# Reading the interface between a minibinder and BrxF

The target was BrxF, a P-loop-containing protein from the BREX-3 system of Alphaproteobacteria, and the starting design was a 63-residue minibinder. All structures and binding outcomes here came from prediction, and none was measured.

Target sequence: MIDHRAAARDAKRLLDVTGMSGGKPVLLAGDDNDRRVTLAALSELVGVLPINLNVALAQTLIDSAGTRADVGAIIAAMEPASPVLLLDRIQILLLPQLRTNAIDVLCRVARRRAICASWPGRLEQGRLRYADPDHPECLDEDATRALVLDLSTNEGTYE

Starting binder: MKNLLTEKQEKMLREYYESTKNHEKSIINSAYIFGYILAKEGVKVTKELIESIMFNLEEMAAE

Modelled complex:
Amino acid sequence: MIDHRAAARDAKRLLDVTGMSGGKPVLLAGDDNDRRVTLAALSELVGVLPINLNVALAQTLIDSAGTRADVGAIIAAMEPASPVLLLDRIQILLLPQLRTNAIDVLCRVARRRAICASWPGRLEQGRLRYADPDHPECLDEDATRALVLDLSTNEGTYE
Amino acid sequence: MKNLLTEKQEKMLREYYESTKNHEKSIINSAYIFGYILAKEGVKVTKELIESIMFNLEEMAAE
Repeated sequence: MIDHRAAARDAKRLLDVTGMSGGKPVLLAGDDNDRRVTLAALSELVGVLPINLNVALAQTLIDSAGTRADVGAIIAAMEPASPVLLLDRIQILLLPQLRTNAIDVLCRVARRRAICASWPGRLEQGRLRYADPDHPECLDEDATRALVLDLSTNEGTYE
Repeated sequence: MKNLLTEKQEKMLREYYESTKNHEKSIINSAYIFGYILAKEGVKVTKELIESIMFNLEEMAAE
């Protein structure tokens, strides 16, 4: 049984140290409910509201009349007074029309800001995976590029 | 609600919906992402157009 508040404290500890080692994004992996409740608990713990990136980034890109934009810079500039960024719903980063790699973007942001994102894909055999290989949004990346908190197995949470 | 999507845009939306429905369940999230897709194609995307996209997505999800 996962303790979402304990997972949130784990995530906060990871966020506190990410900037000292060149920065990696903290990723919450697990089913949608566990990610949602853990992110909400983290939000309370750090006093920062989560950003729905699917809406916020899309709106920003729509407002710029669809011109090519530096997605990482846009995200890094969000909530500039906040000590961390909590990113909910990040599927937009997987769009082929954005012509970016979602993990590359998150890593670039993490060099500038402590970030925790809810990972919508899977964690399998040390890999961050999203969609099947024949889908345009397919992604398969080495999980060591991030600090992944696996909510589905109780590994990575303390009692 | 007045449907503001053209027939081509409805076809594009159907294709988008079918490719993403198992990955993204939120109607509002999907509507904004599709709004961006249209904006990249040069379409002026208004709040009313987003609402039309949401209406169409709701009908597709109810099928």

The binder rested mainly on its second helix. There, N29 hydrogen-bonded to target N52, Y32 lay against target V55, I33 met target N54, I92 and L95, and Y36 covered target L61, L95 and L98. Farther along, K40 reached target Q97, while A39 and loop residue V45 touched target I62. In the loop preceding this helix, H23 sat against target Y130 and A131, and E24 hydrogen-bonded to target N54.

Each variant was built on the current lead, meaning the best design up to that point, and compared with it.

## 1. E24G

The sequence containing E24G was predicted to bind much more tightly. Glycine gave up the glutamate's hydrogen bond to target N54 and made a backbone hydrogen bond to target Q91. Binder N29 picked up the bond to N54, while binder K25 settled against Q91 and formed a salt bridge with target E137. Glycine allows backbone angles that other residues resist, so it may have let the loop seat more closely. This variant became the current lead.

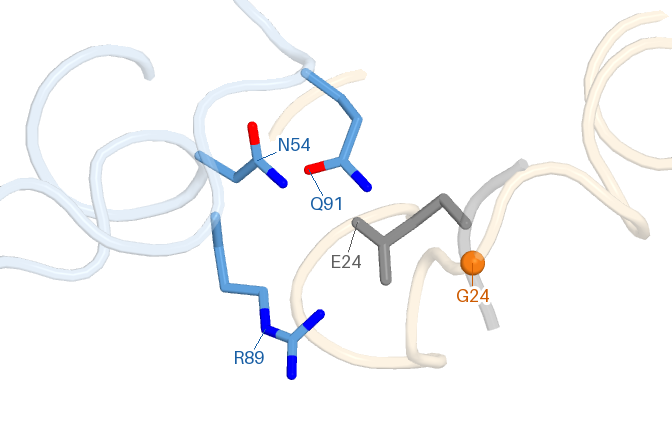
E24G near target N54, R89 and Q91, with the old side chain gray, the new one orange and target residues blue, as in all close-ups. In every panel, a dashed line is a polar contact in that particular model; the text goes by what most predictions agree on, which may be fewer bonds.

## 2. K25R

Predicted engagement with the target stayed about level with K25R. Like lysine, arginine leaned on target Q91 and paired with target E137. It added a hydrogen bond to target Y130, but binder H23 lost touch with target H135. Either long, positive side chain seemed to serve, and the lead kept K25.

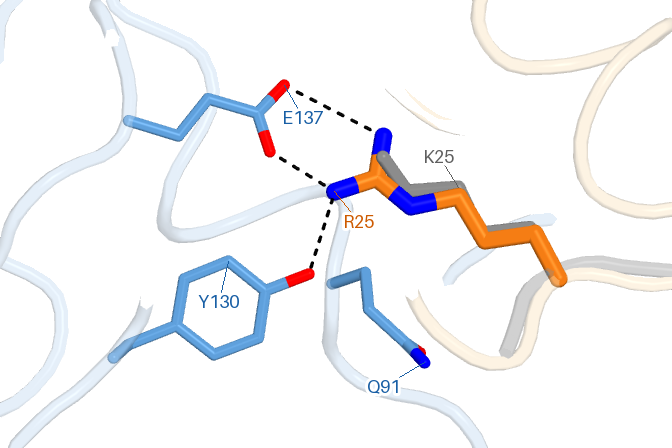
K25R with target Q91, Y130 and E137.

## 3. N29K

Modelled with the target, the N29K variant appeared to be a far weaker binder. Asparagine had hydrogen-bonded to target N52 and N54, whereas the lysine variant could not be placed reliably. Lysine is longer, cannot accept hydrogen bonds through its side chain, and would bring positive charge near target R89. Any of these could have contributed, and the swap was dropped.

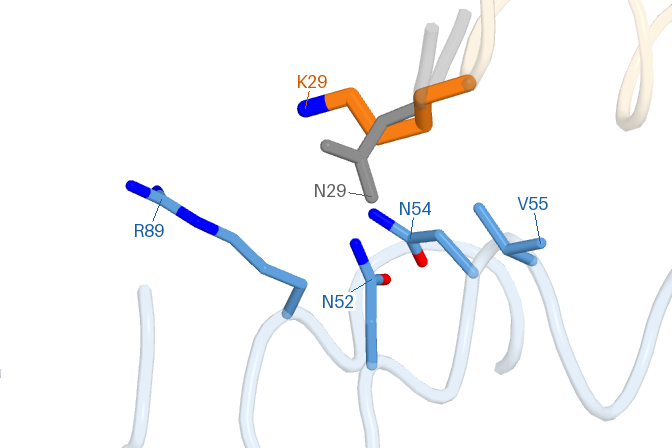
N29K with target N52, N54, V55 and R89.

## 4. Y36E

With Y36E introduced, the predicted verdict was essentially no change. Tyrosine had covered the hydrophobic patch of target L61, L95 and L98. Glutamate only grazed target I62, and the binder adopted a different pose. The contacts did not explain why losing so much packing cost so little, and a tie in another pose hardly showed that the leucines tolerate charge. The lead retained Y36.

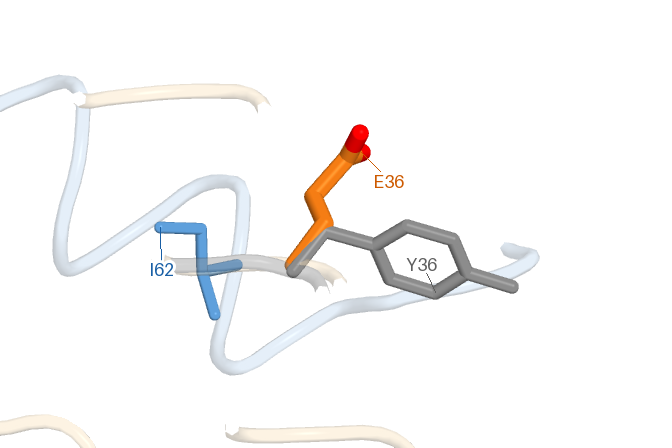
Y36E with target I62, the old binder superimposed on the new pose.

## 5. A39Y

The sequence containing A39Y bound more loosely in the prediction. Tyrosine touched target I62, just as alanine had. Elsewhere, binder N29, I33 and Y36 gained contacts with target R89, Q91 and I62, respectively, but binder I37 and K40 both came away from target Q97. The bulky ring may have nudged the helix out of its preferred seat, so alanine stayed.

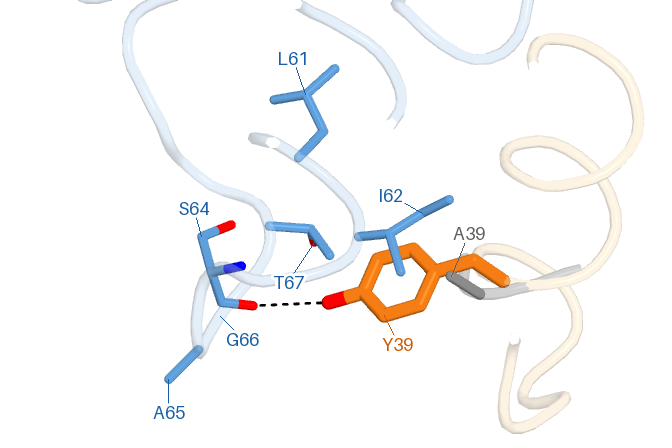
A39Y with target L61, I62, S64, A65, G66 and T67.

## 6. I33A

Predicted engagement faded sharply with I33A. Isoleucine had spanned target N54, I92 and L95, while alanine reached only L95. Binder Y36 and I37 also lost L95, and new contacts from binder H23 to target Y130 and binder Y32 to target A58 did not compensate. A methyl group was probably too small to fill this largely hydrophobic spot. The lead was unchanged.

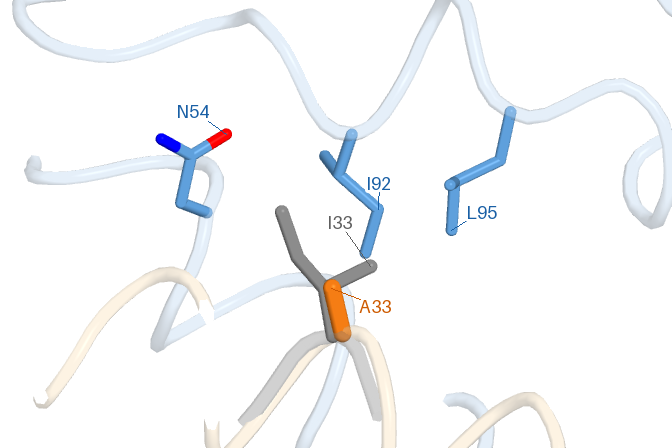
I33A with target N54, I92 and L95.

## 7. Y32R

The modelled Y32R variant looked like a much weaker binder. Tyrosine had rested on target V55 and Q59, but with arginine no dependable binding arrangement emerged. A flexible, charged side chain was plausibly a poor substitute for a broad ring over the valine, though there were no trustworthy contacts to check this against. The swap was set aside.

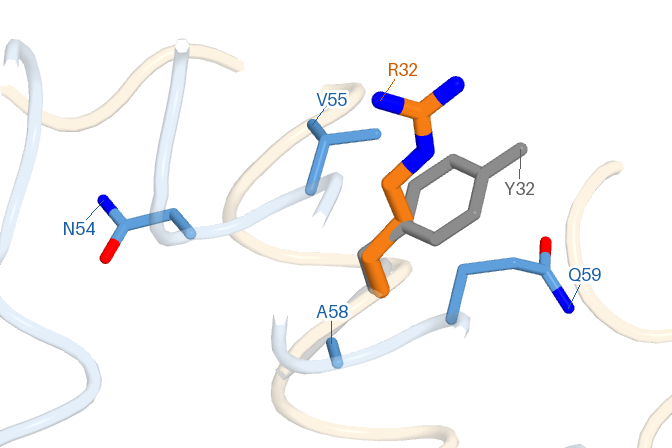
Y32R with target N54, V55, A58 and Q59, the variant superimposed on the earlier design's pose.

## 8. I33R

Introducing I33R brought a large predicted impairment. Arginine abandoned the isoleucine's place against target N54, I92 and L95 and merely brushed target Q97. The pose shifted, and although binder Y32 gained target A58, binder H23, G24 and K25 all lost target Q91. Together with the alanine result, this suggested that position 33 needed both bulk and nonpolar character. I33 remained.

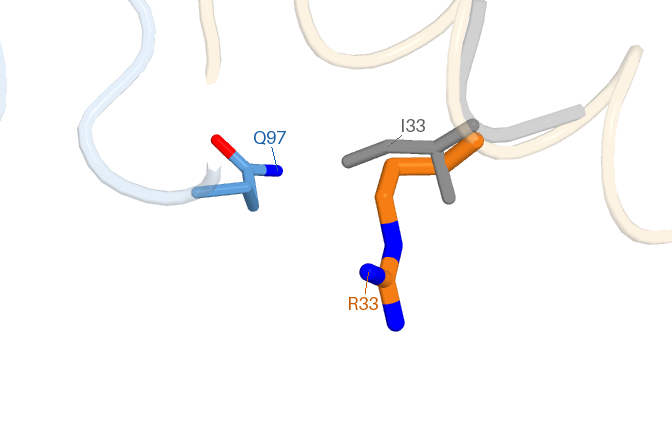
I33R with target Q97, the old binder superimposed on the new pose.

## 9. V45D

The sequence containing V45D was expected to bind more loosely. Valine had rested against target I62, while aspartate found no lasting partner. A new salt bridge between binder K47 and target D63 did not make up the difference. Even in this loop, nonpolar cover for I62 seemed useful, and the lead kept its valine.

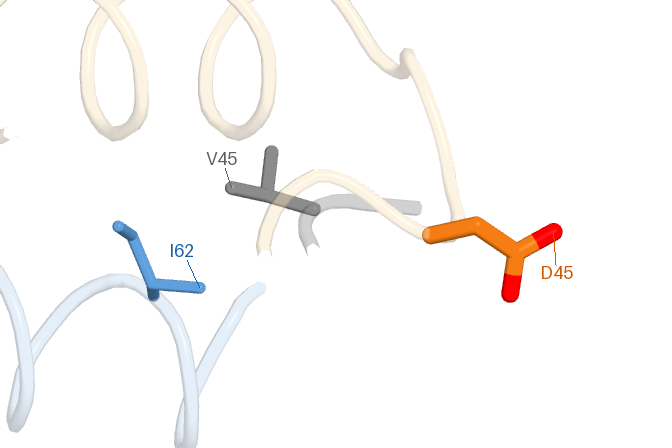
V45D with target I62.

## 10. Y16M

Computed engagement fell steeply with Y16M. The tyrosine, in the binder's first helix, had only skimmed target E137, and methionine made no consistent target contact. The larger changes lay elsewhere: binder S19 lost its backbone hydrogen bond to target H135, and binder H23 lost both H135 and target Q91, although binder Y36 gained target A58. I would infer that the ring helped position the end of the first helix and the following loop. Y16 stayed.

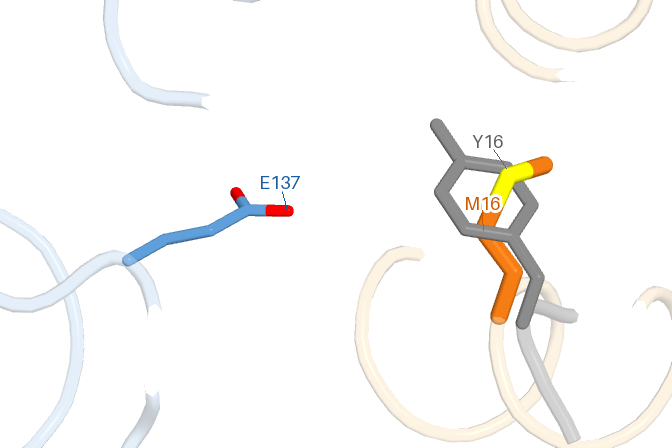
Y16M with target E137.

## 11. Y32M

In the modelled complex, Y32M seemed to be a weaker binder. Methionine preserved the tyrosine's contacts with target V55 and Q59 and added target A58, so the contacts alone did not explain the decline. A rigid, flat ring may suit this surface better than a flexible chain. The milder penalty than with arginine fitted a preference for nonpolar character, but the swap was not kept.

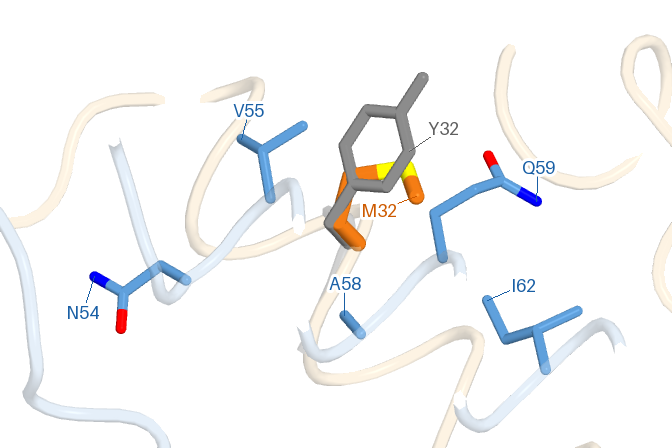
Y32M with target N54, V55, A58, Q59 and I62.

## 12. Y16K

For Y16K, the predicted verdict was impairment. Lysine turned the tyrosine's faint contact with target E137 into a salt bridge, and binder N29 gained target R89. However, binder H23 and G24 lost their backbone hydrogen bonds to target Q91, and H23 left target H135. As with methionine, removing the ring apparently unsettled the loop, though the charge pair may have softened the loss. The lead stood.

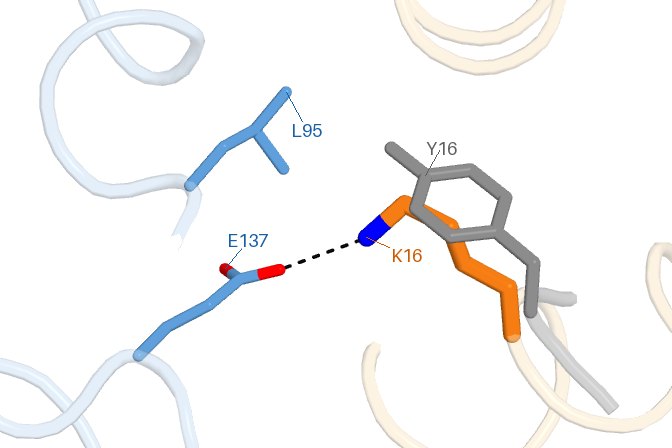
Y16K with target L95 and E137.

## 13. Y16L

The sequence containing Y16L was predicted to bind far more loosely. Where tyrosine had lightly touched target E137, leucine left the whole binder without a convincing placement. Leucine is hydrophobic and favors helices, so those properties alone seemed insufficient to replace tyrosine. The swap was discarded.

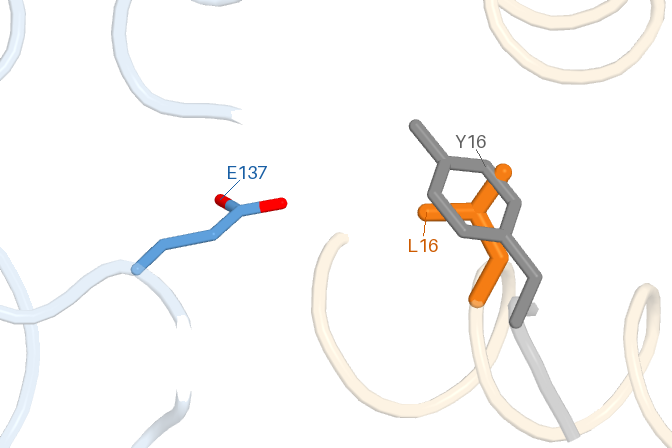
Y16L with target E137.

## 14. S19H

Engagement was expected to remain roughly steady with S19H. Histidine kept the serine's backbone hydrogen bond to target H135 and added contact with target P136. A bond made through the backbone can survive a change of side chain, which may explain the tolerance. With no clear gain, the lead kept S19.

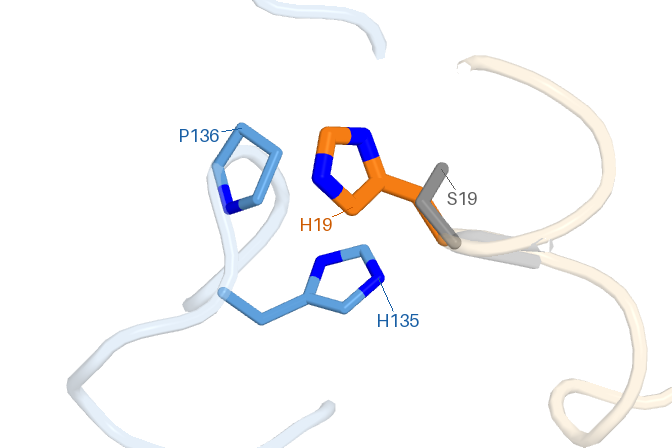
S19H with target H135 and P136.

## 15. N29E

The N29E variant, modelled against the target, appeared to be a stronger binder. Glutamate retained the asparagine's hydrogen bonds to target N52 and N54, added packing against target N52 and R89, and formed a salt bridge with R89. That charge pairing was a likely source of the gain, and it fitted the opposite result with lysine.

The surrounding network also rearranged. Binder S19 gained a further hydrogen bond to target H135, binder H23 gained one to target E137, and the backbone bond of binder G24 moved from target Q91 to R89. Binder K25 lost its salt bridge with E137. This variant, carrying E24G/N29E, became the current lead.

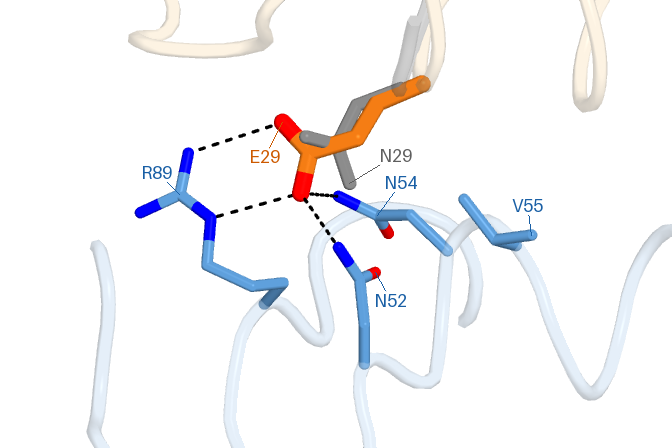
N29E with target N52, N54, V55 and R89.

## 16. Y16L

When Y16L was introduced into the E24G/N29E lead, the prediction was for impaired binding. Here tyrosine had just grazed target L95, and leucine held no persistent target contact. The hydrogen bonds from binder S19 to target H135 and from binder H23 to target E137 that had arrived with N29E disappeared. The penalty was smaller than before, but again suggested a supporting role for tyrosine, which was retained.

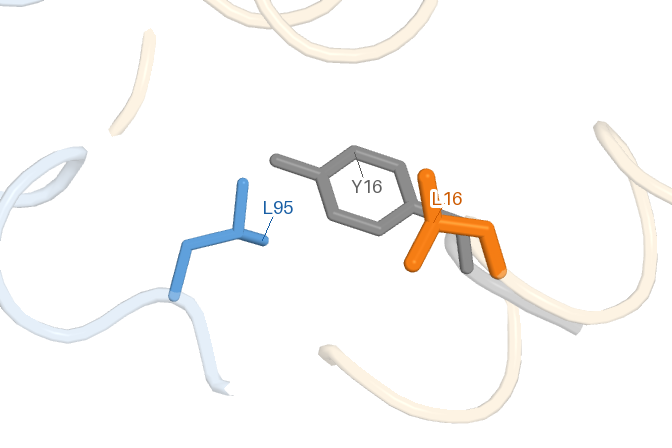
Y16L with target L95.

## The final design and what BrxF wants

The best design overall was E24G/N29E. It had a confidently modelled interface and was predicted to bind far better than the start.

Final binder: MKNLLTEKQEKMLREYYESTKNHGKSIIESAYIFGYILAKEGVKVTKELIESIMFNLEEMAAE

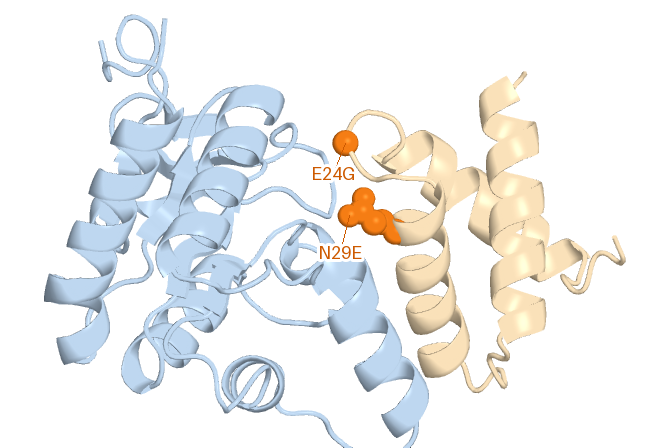
The whole final complex, with the target pale blue, the binder pale orange and side chains that differ from the start as orange spheres.

The predictions favored a mostly nonpolar face on the binder's second helix. That meant a substantial hydrophobic residue at I33 for target I92 and L95, an aromatic ring at Y32 over target V55 and Q59, and small A39 and nonpolar V45 beside target I62. Binder Y36 covered the target leucines, though its necessity remained unsettled.

At the polar end, they favored glutamate at binder position 29 for target N52, N54 and R89, and glycine at 24, with binder H23 linking to target Q91, Y130, H135 and E137. Binder Y16 was worth preserving despite its slight direct contact. Before N29E, binder positions 19 and 25 had tolerated histidine and arginine, respectively.

The changes the predictions disfavored were lysine at binder position 29, arginine or methionine at 32, alanine or arginine at 33, a bulky ring at 39, aspartate at 45, and every tested replacement of Y16.